The target, a RimJ/RimL family protein N-acetyltransferase from Sinobaca: MEKRTGRHYQLRLMTPDDAEDLYQIATEASNWTYMVRYLSSVKDMESIIEAACSEYEQGTSFPYTVIERKTGRIRGSTRLYNYSESRRTLELGSTYFTSSLQGTGINAETKYLLLQQAFEEIHAIRVQVLTDEKNVPAQRALERLGAVKEGVLRNERQLYDGRIRNAVMYSIIAEEWPKIKMQLKWRMG

The starting design, a 64-residue minibinder: MDMTPEEFEEFVAEIAELHRQGAGEFFFKNFEISPEDQARVRAAEDAAAVFAEILRRLREERKN

The site lay mainly along the target's last helix, from Pro178 through Lys179, Met182 and Gln183 to Lys185 and Trp186. Close by were the terminal Gly189, the stretch from Glu143 to Gly146, and the target's Arg7 and His8. The binder covered this surface with its first, second and fourth helices and adjoining loops. Below, residues numbered above 64 belong to the target, and the rest are the binder's unless marked otherwise.

Every structure and outcome here was computed, and none was measured in an experiment. Each mutant was made from, and compared with, the best design up to that point, called the template.

The first mutant was F26D. Phe26, in the binder's second helix, rested against Lys179, Ile180 and Gln183. The mutation was predicted to weaken binding. Asp26 formed a salt bridge with Lys179 but lost the other two residues, so the charge pair apparently could not replace the broad surface of a ring.

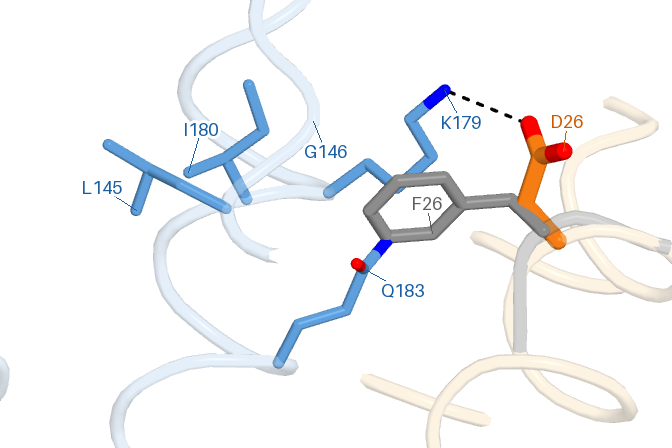
F26D near the target's Lys179, Ile180 and Gln183, with the old side chain in gray, the new one in orange and target residues in blue. The close-ups each come from a single predicted structure, whose polar contacts are dashed; some don't hold up in repeat predictions, and the text doesn't count them.

Next door, F27L replaced a ring that lay against Lys179 and Met182. The result was a large predicted loss. Leu27 made no lasting contact with the target, and Ala23 also lost touch with Lys179. Leucine is hydrophobic too, but it probably lacked the reach to fill this space.

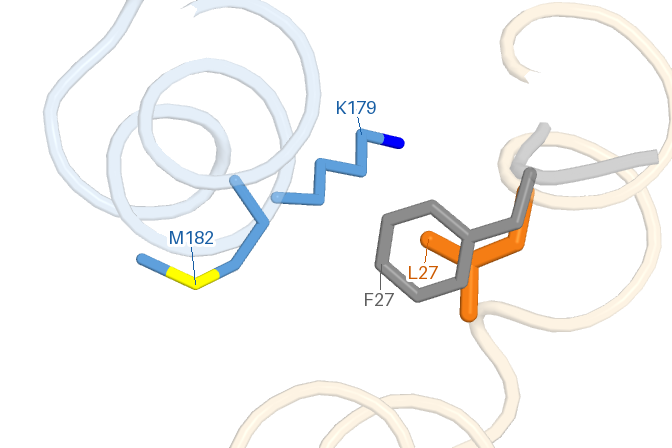
F27L beside the target's Lys179 and Met182.

N30D+F31L changed the end of that helix and the following loop. Asn30 had touched Gln183, while Phe31 met Met182, Gln183 and Trp186. By the model, this mutant was far less likely to bind. It had no reliable bound structure, leaving it unclear whether the added charge, the missing ring or both were responsible.

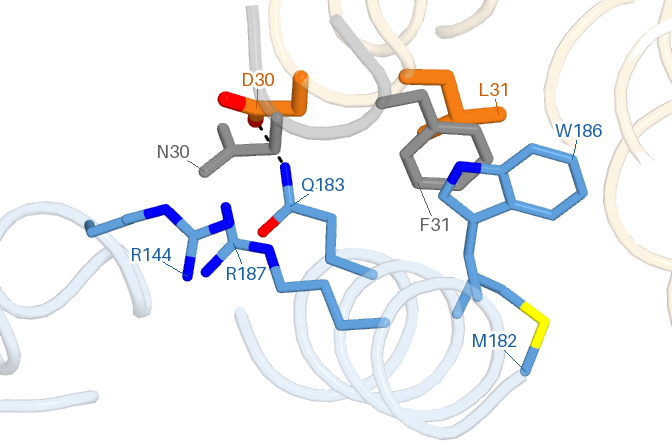
N30D+F31L, with target residues including Arg144, Met182, Gln183 and Trp186.

F27L+N30H again removed the ring against Lys179 and Met182, along with the asparagine beside Gln183. This mutant was expected to be a weaker binder than the template, though the drop was smaller than with F27L alone. Leu27 still failed to engage, but His30 touched Gln183 and hydrogen-bonded to the backbone of Arg144. That link may explain why histidine softened the loss.

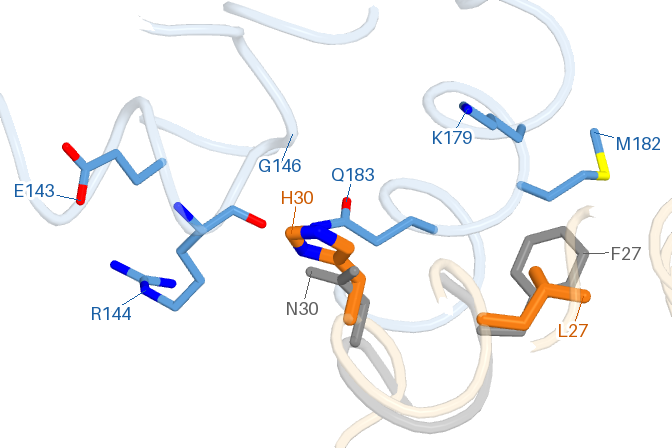
F27L+N30H among target residues including Arg144, Lys179, Met182 and Gln183.

In the fourth helix, L58P replaced a leucine that leaned on Trp186. Predicted binding was about the same, and the template stayed. Pro58 had no steady contact with the target, which suggested that this leucine was dispensable. Proline usually disrupts helices, so the result was hardly a reason to use it.

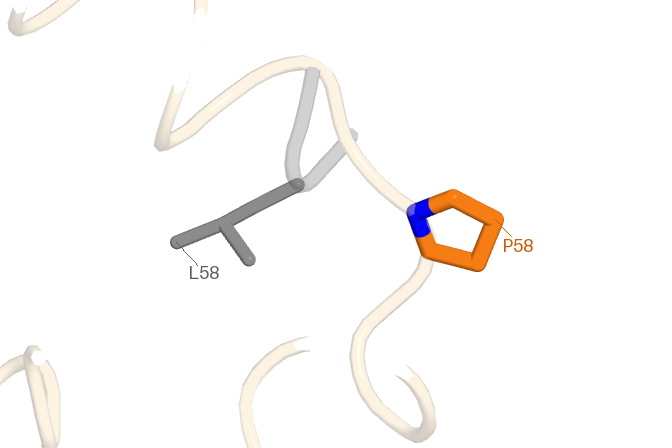
L58P, with the old binder laid onto the new pose and no target residue close enough to draw.

F31M altered only the loop phenylalanine that met Met182, Gln183 and Trp186. It was predicted to boost binding and became the template. Met31 kept Gln183 and Trp186 but gave up Met182, while Phe8 reached Trp186 and Phe26 reached Gly146. A flexible, unbranched side chain may have let the surrounding residues settle more closely against the target.

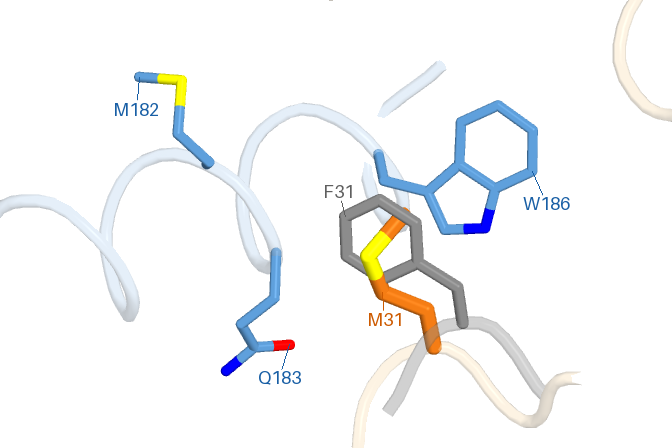
F31M alongside the target's Met182, Gln183 and Trp186.

I15E put an acid in the first helix, where Ile15 had nestled against Met182. The mutation was predicted to diminish binding sharply, and no dependable complex emerged. A likely reason was the cost of stripping water from a carboxylate to bury it against a nonpolar methionine.

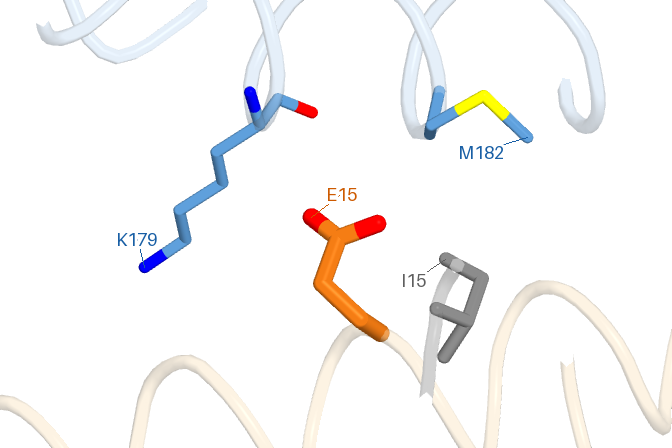
I15E near the target's Lys179 and Met182.

R59Y swapped a fourth-helix arginine that only grazed Trp186. There was no real predicted change, and the mutation was not kept. Tyr59 grazed the tryptophan in the same way, while the backbones of Asp2 and Met3 gained hydrogen bonds to Gly189 and Phe8 lost Trp186. Position 59 seemed too peripheral for a ring to add much.

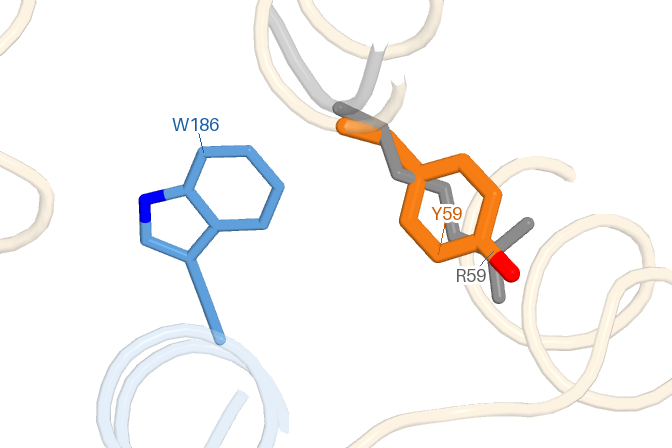
R59Y next to the target's Trp186.

N30Q+L55V+R59L combined changes at the asparagine beside Gln183, a leucine resting on Trp186 and the arginine skimming it. Together they gave a predicted loss. Gln30 hydrogen-bonded to the backbones of Glu143 and Arg144, and both Val55 and Leu59 touched Trp186, but Phe8 lost that tryptophan and Met31 lost Gln183. The disturbed packing may have outweighed the new bonds, although no single mutation could be blamed.

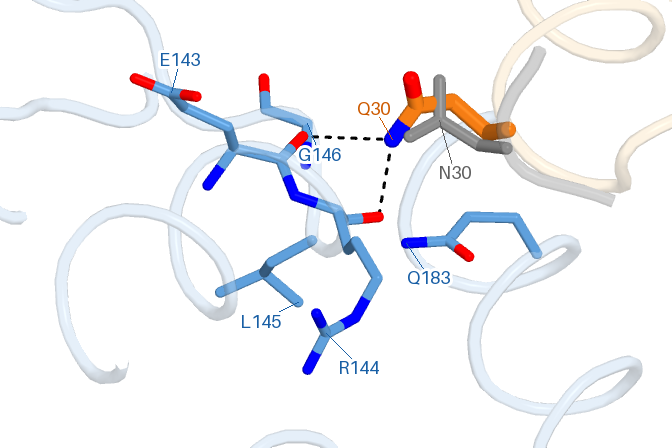
N30Q from the triple mutant, with target residues including Glu143, Arg144 and Gln183.

E14R+L18E+F26Y spanned the first two helices. Glu14 had lain against Met182, Leu18 against Pro178, and Phe26 against Gly146, Lys179, Ile180 and Gln183. The mutant was expected to be a much weaker binder, and the model could not place it with confidence. Arg14 might have repelled Lys185, Glu18 might have suited the nonpolar proline poorly, or the hydroxyl of Tyr26 might have lacked room. These possibilities could not be separated.

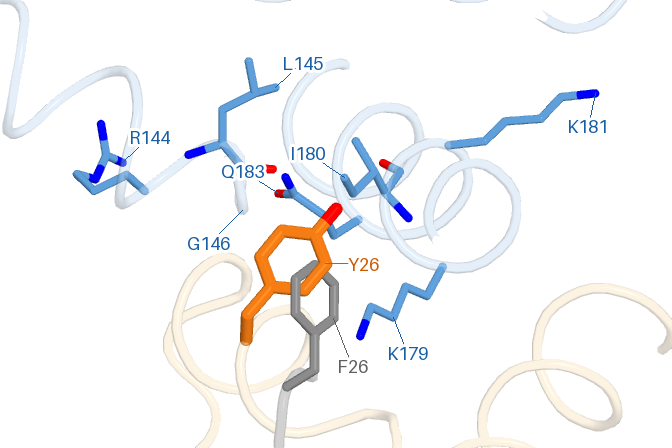
F26Y from the triple mutant, laid onto the earlier design's pose, with target residues including Gly146, Lys179, Ile180 and Gln183.

F27Y+M31A added a hydroxyl to the ring against Lys179 and Met182, and cut back the methionine lying on Gln183 and Trp186. A large predicted loss followed, with no trustworthy binding arrangement. A buried hydroxyl without a partner and a gap left by alanine were both plausible causes.

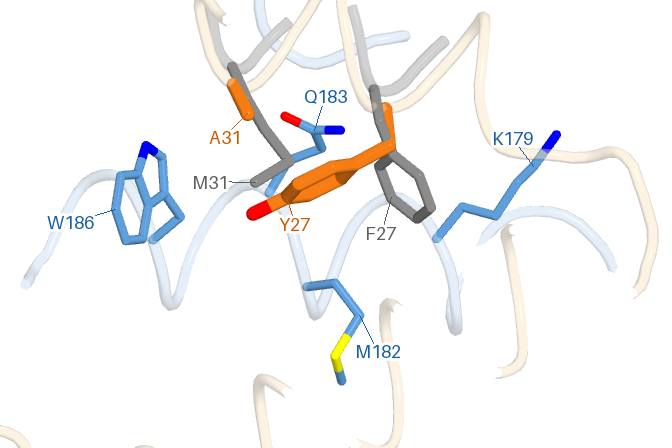
F27Y+M31A with the target's Lys179, Met182, Gln183 and Trp186.

In I15V+A16V+F28L, only Ile15 had a steady partner on the target, Met182. The combination was predicted to strengthen binding, and all three mutations entered the template. Val15 kept its contact with Met182, while Val16 and Leu28 stayed clear of the target. Met31 gained a backbone hydrogen bond to Trp186, though Phe8 slipped away from that residue. The contacts did not clearly explain the gain, which may have come from repacking within the binder.

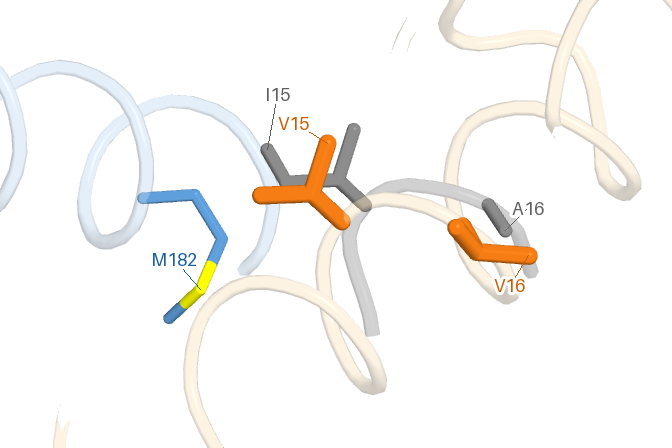
I15V and A16V from the triple mutant, near the target's Met182.

D2E lengthened an acid at the binder's N-terminus, where Asp2 had touched and hydrogen-bonded to the target's Arg7 and His8. Predicted binding held roughly steady, so the template did too. Glu2 still touched the target's Arg7 but made neither hydrogen bond, suggesting that those bonds contributed little.

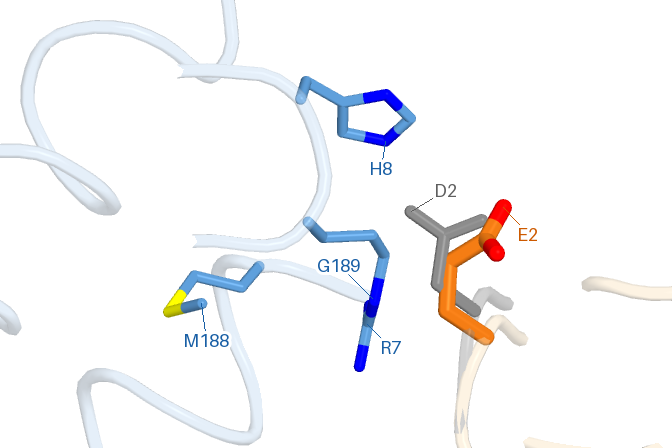
D2E with the target's Arg7, His8, Met188 and Gly189.

D2S+N30V+L58Y replaced that same aspartate, the asparagine beside Gln183 and Leu58 on Trp186. By the model, the mutant was about as likely to bind as the template, and it was not carried forward. Ser2 only brushed the target, while Val30 and Tyr58 kept their predecessors' partners. Met3 gained a backbone hydrogen bond to Gly189, and Met31 reached Met182. These positions appeared tolerant, although small gains and losses could have canceled.

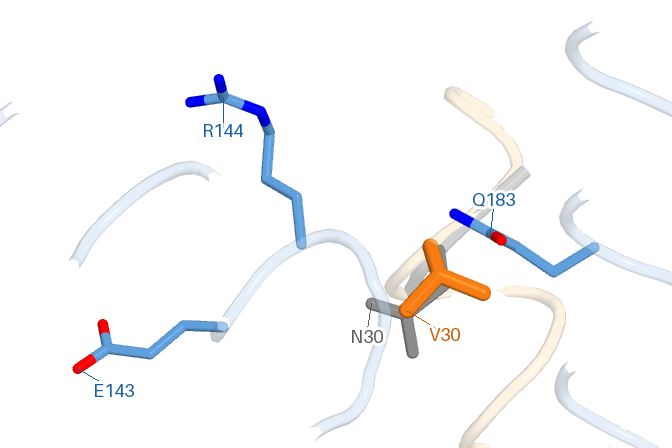
N30V from the triple mutant, near the target's Glu143, Arg144 and Gln183.

H19F+N30H paired a change at His19, which had no regular target contact, with another replacement of the asparagine beside Gln183. This brought a predicted gain, and the mutant became the template. Phe19 remained off the target, while His30 kept Gln183 and again hydrogen-bonded to the backbone of Arg144. Elsewhere, Glu14 formed a salt bridge with Lys185 and the backbone of Met3 bonded to Gly189. Histidine's earlier effect alongside F27L made it a plausible contributor, but Phe19 could also have helped indirectly.

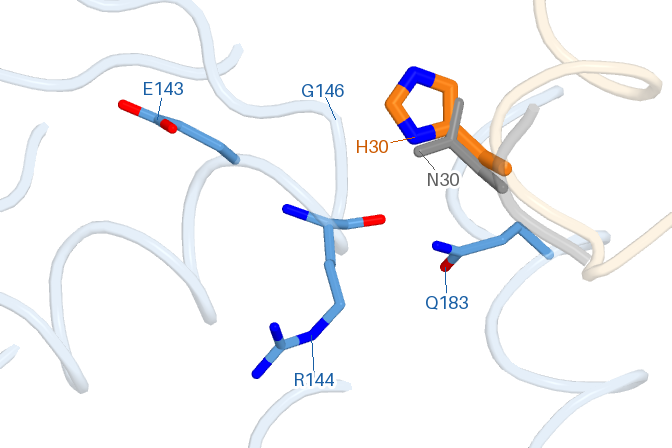
N30H from the double mutant, beside the target's Glu143, Arg144, Gly146 and Gln183.

E7Q+M31E+R62Y changed the binder's Glu7, which formed a salt bridge with the target's Arg7, and two neighbors of Trp186. Met31 and Arg62 both touched and hydrogen-bonded to that tryptophan, and Met31 also met Gln183. The mutant was predicted to bind far more weakly, and its position on the target was uncertain. Placing a charge at 31 may have been costly, but so may losing the salt bridge or the arginine.

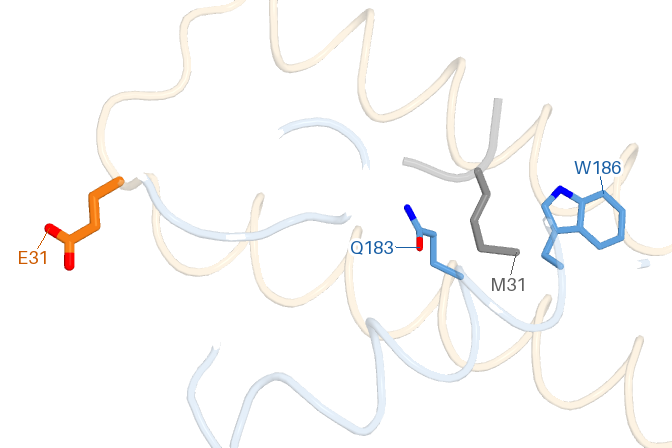
M31E from the triple mutant, laid onto the earlier design's pose, with the target's Gln183 and Trp186.

A13R+F27L+R59Y involved an alanine away from the target, the ring against Lys179 and Met182, and the arginine at the edge of Trp186. The set was predicted to diminish binding. Arg13 found no partner, Tyr59 remained marginal, Leu27 only skimmed the ring's former partners, and Phe26 lost Gln183. Since F27L alone had been damaging and R59Y alone neutral, the leucine was the likeliest cause.

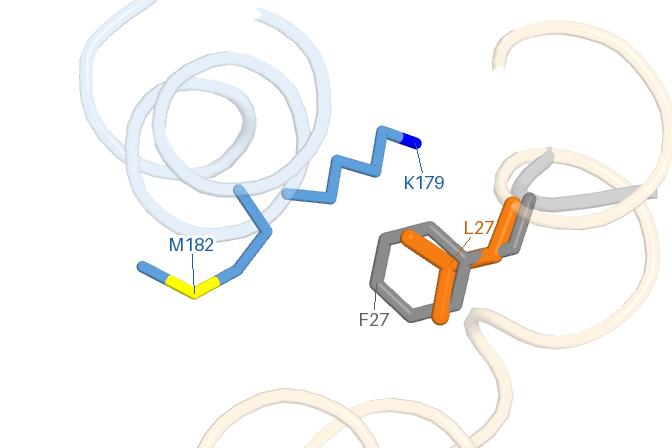
F27L from the triple mutant, near the target's Lys179 and Met182.

R59E reversed the charge of the arginine that brushed Trp186. Predicted binding hardly moved, and the template was retained. Glu59 was just as marginal a contact. Arg62 reached Gly189, while the Met3 backbone bond and the Glu14 salt bridge disappeared, so neither of those seemed essential.

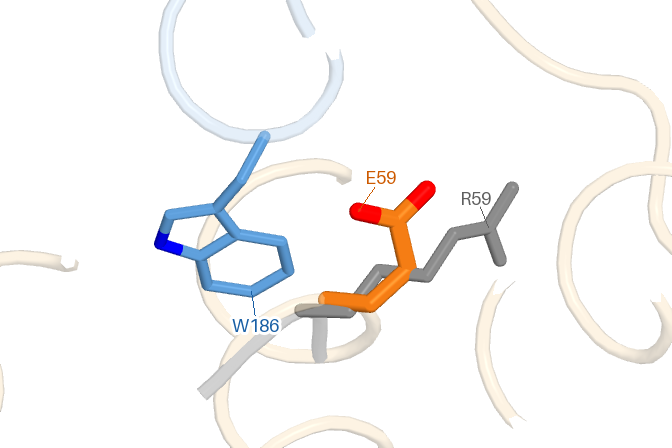
R59E beside the target's Trp186.

The best design overall carried I15V+A16V+H19F+F28L+N30H+F31M. It had a confidently modeled interface and was expected to be a much stronger binder than the starting design.

Its sequence: MDMTPEEFEEFVAEVVELFRQGAGEFFLKHMEISPEDQARVRAAEDAAAVFAEILRRLREERKN

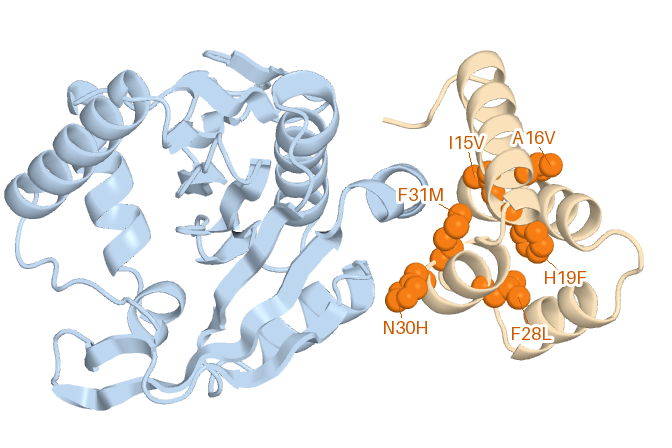
The final complex, with the target in pale blue, the binder in pale orange and the side chains that differ from the start as orange spheres.

For this target, the predictions favored a largely nonpolar face along the last helix. Phe27 against Lys179 and Met182 was the clearest requirement, with Phe26 covering Lys179, Ile180 and Gln183 beside it. Position 15 suited a branched hydrophobic side chain, valine or isoleucine, against Met182, and position 31 did best with methionine on Gln183 and Trp186. Histidine was favored at 30, where it reached the backbone of Arg144, though the glutamine mutant suggested that such bonds alone were not enough. Phe11, Leu18, Leu55 and Arg62 also lined the interface but were never changed individually. Positions 2, 58 and 59 were forgiving.

The predictions argued against acids at 15 and 26, even where a salt bridge formed, and against leucine at 27. Leucine, alanine and glutamate at 31 also warranted caution, although each appeared only in combination with other mutations.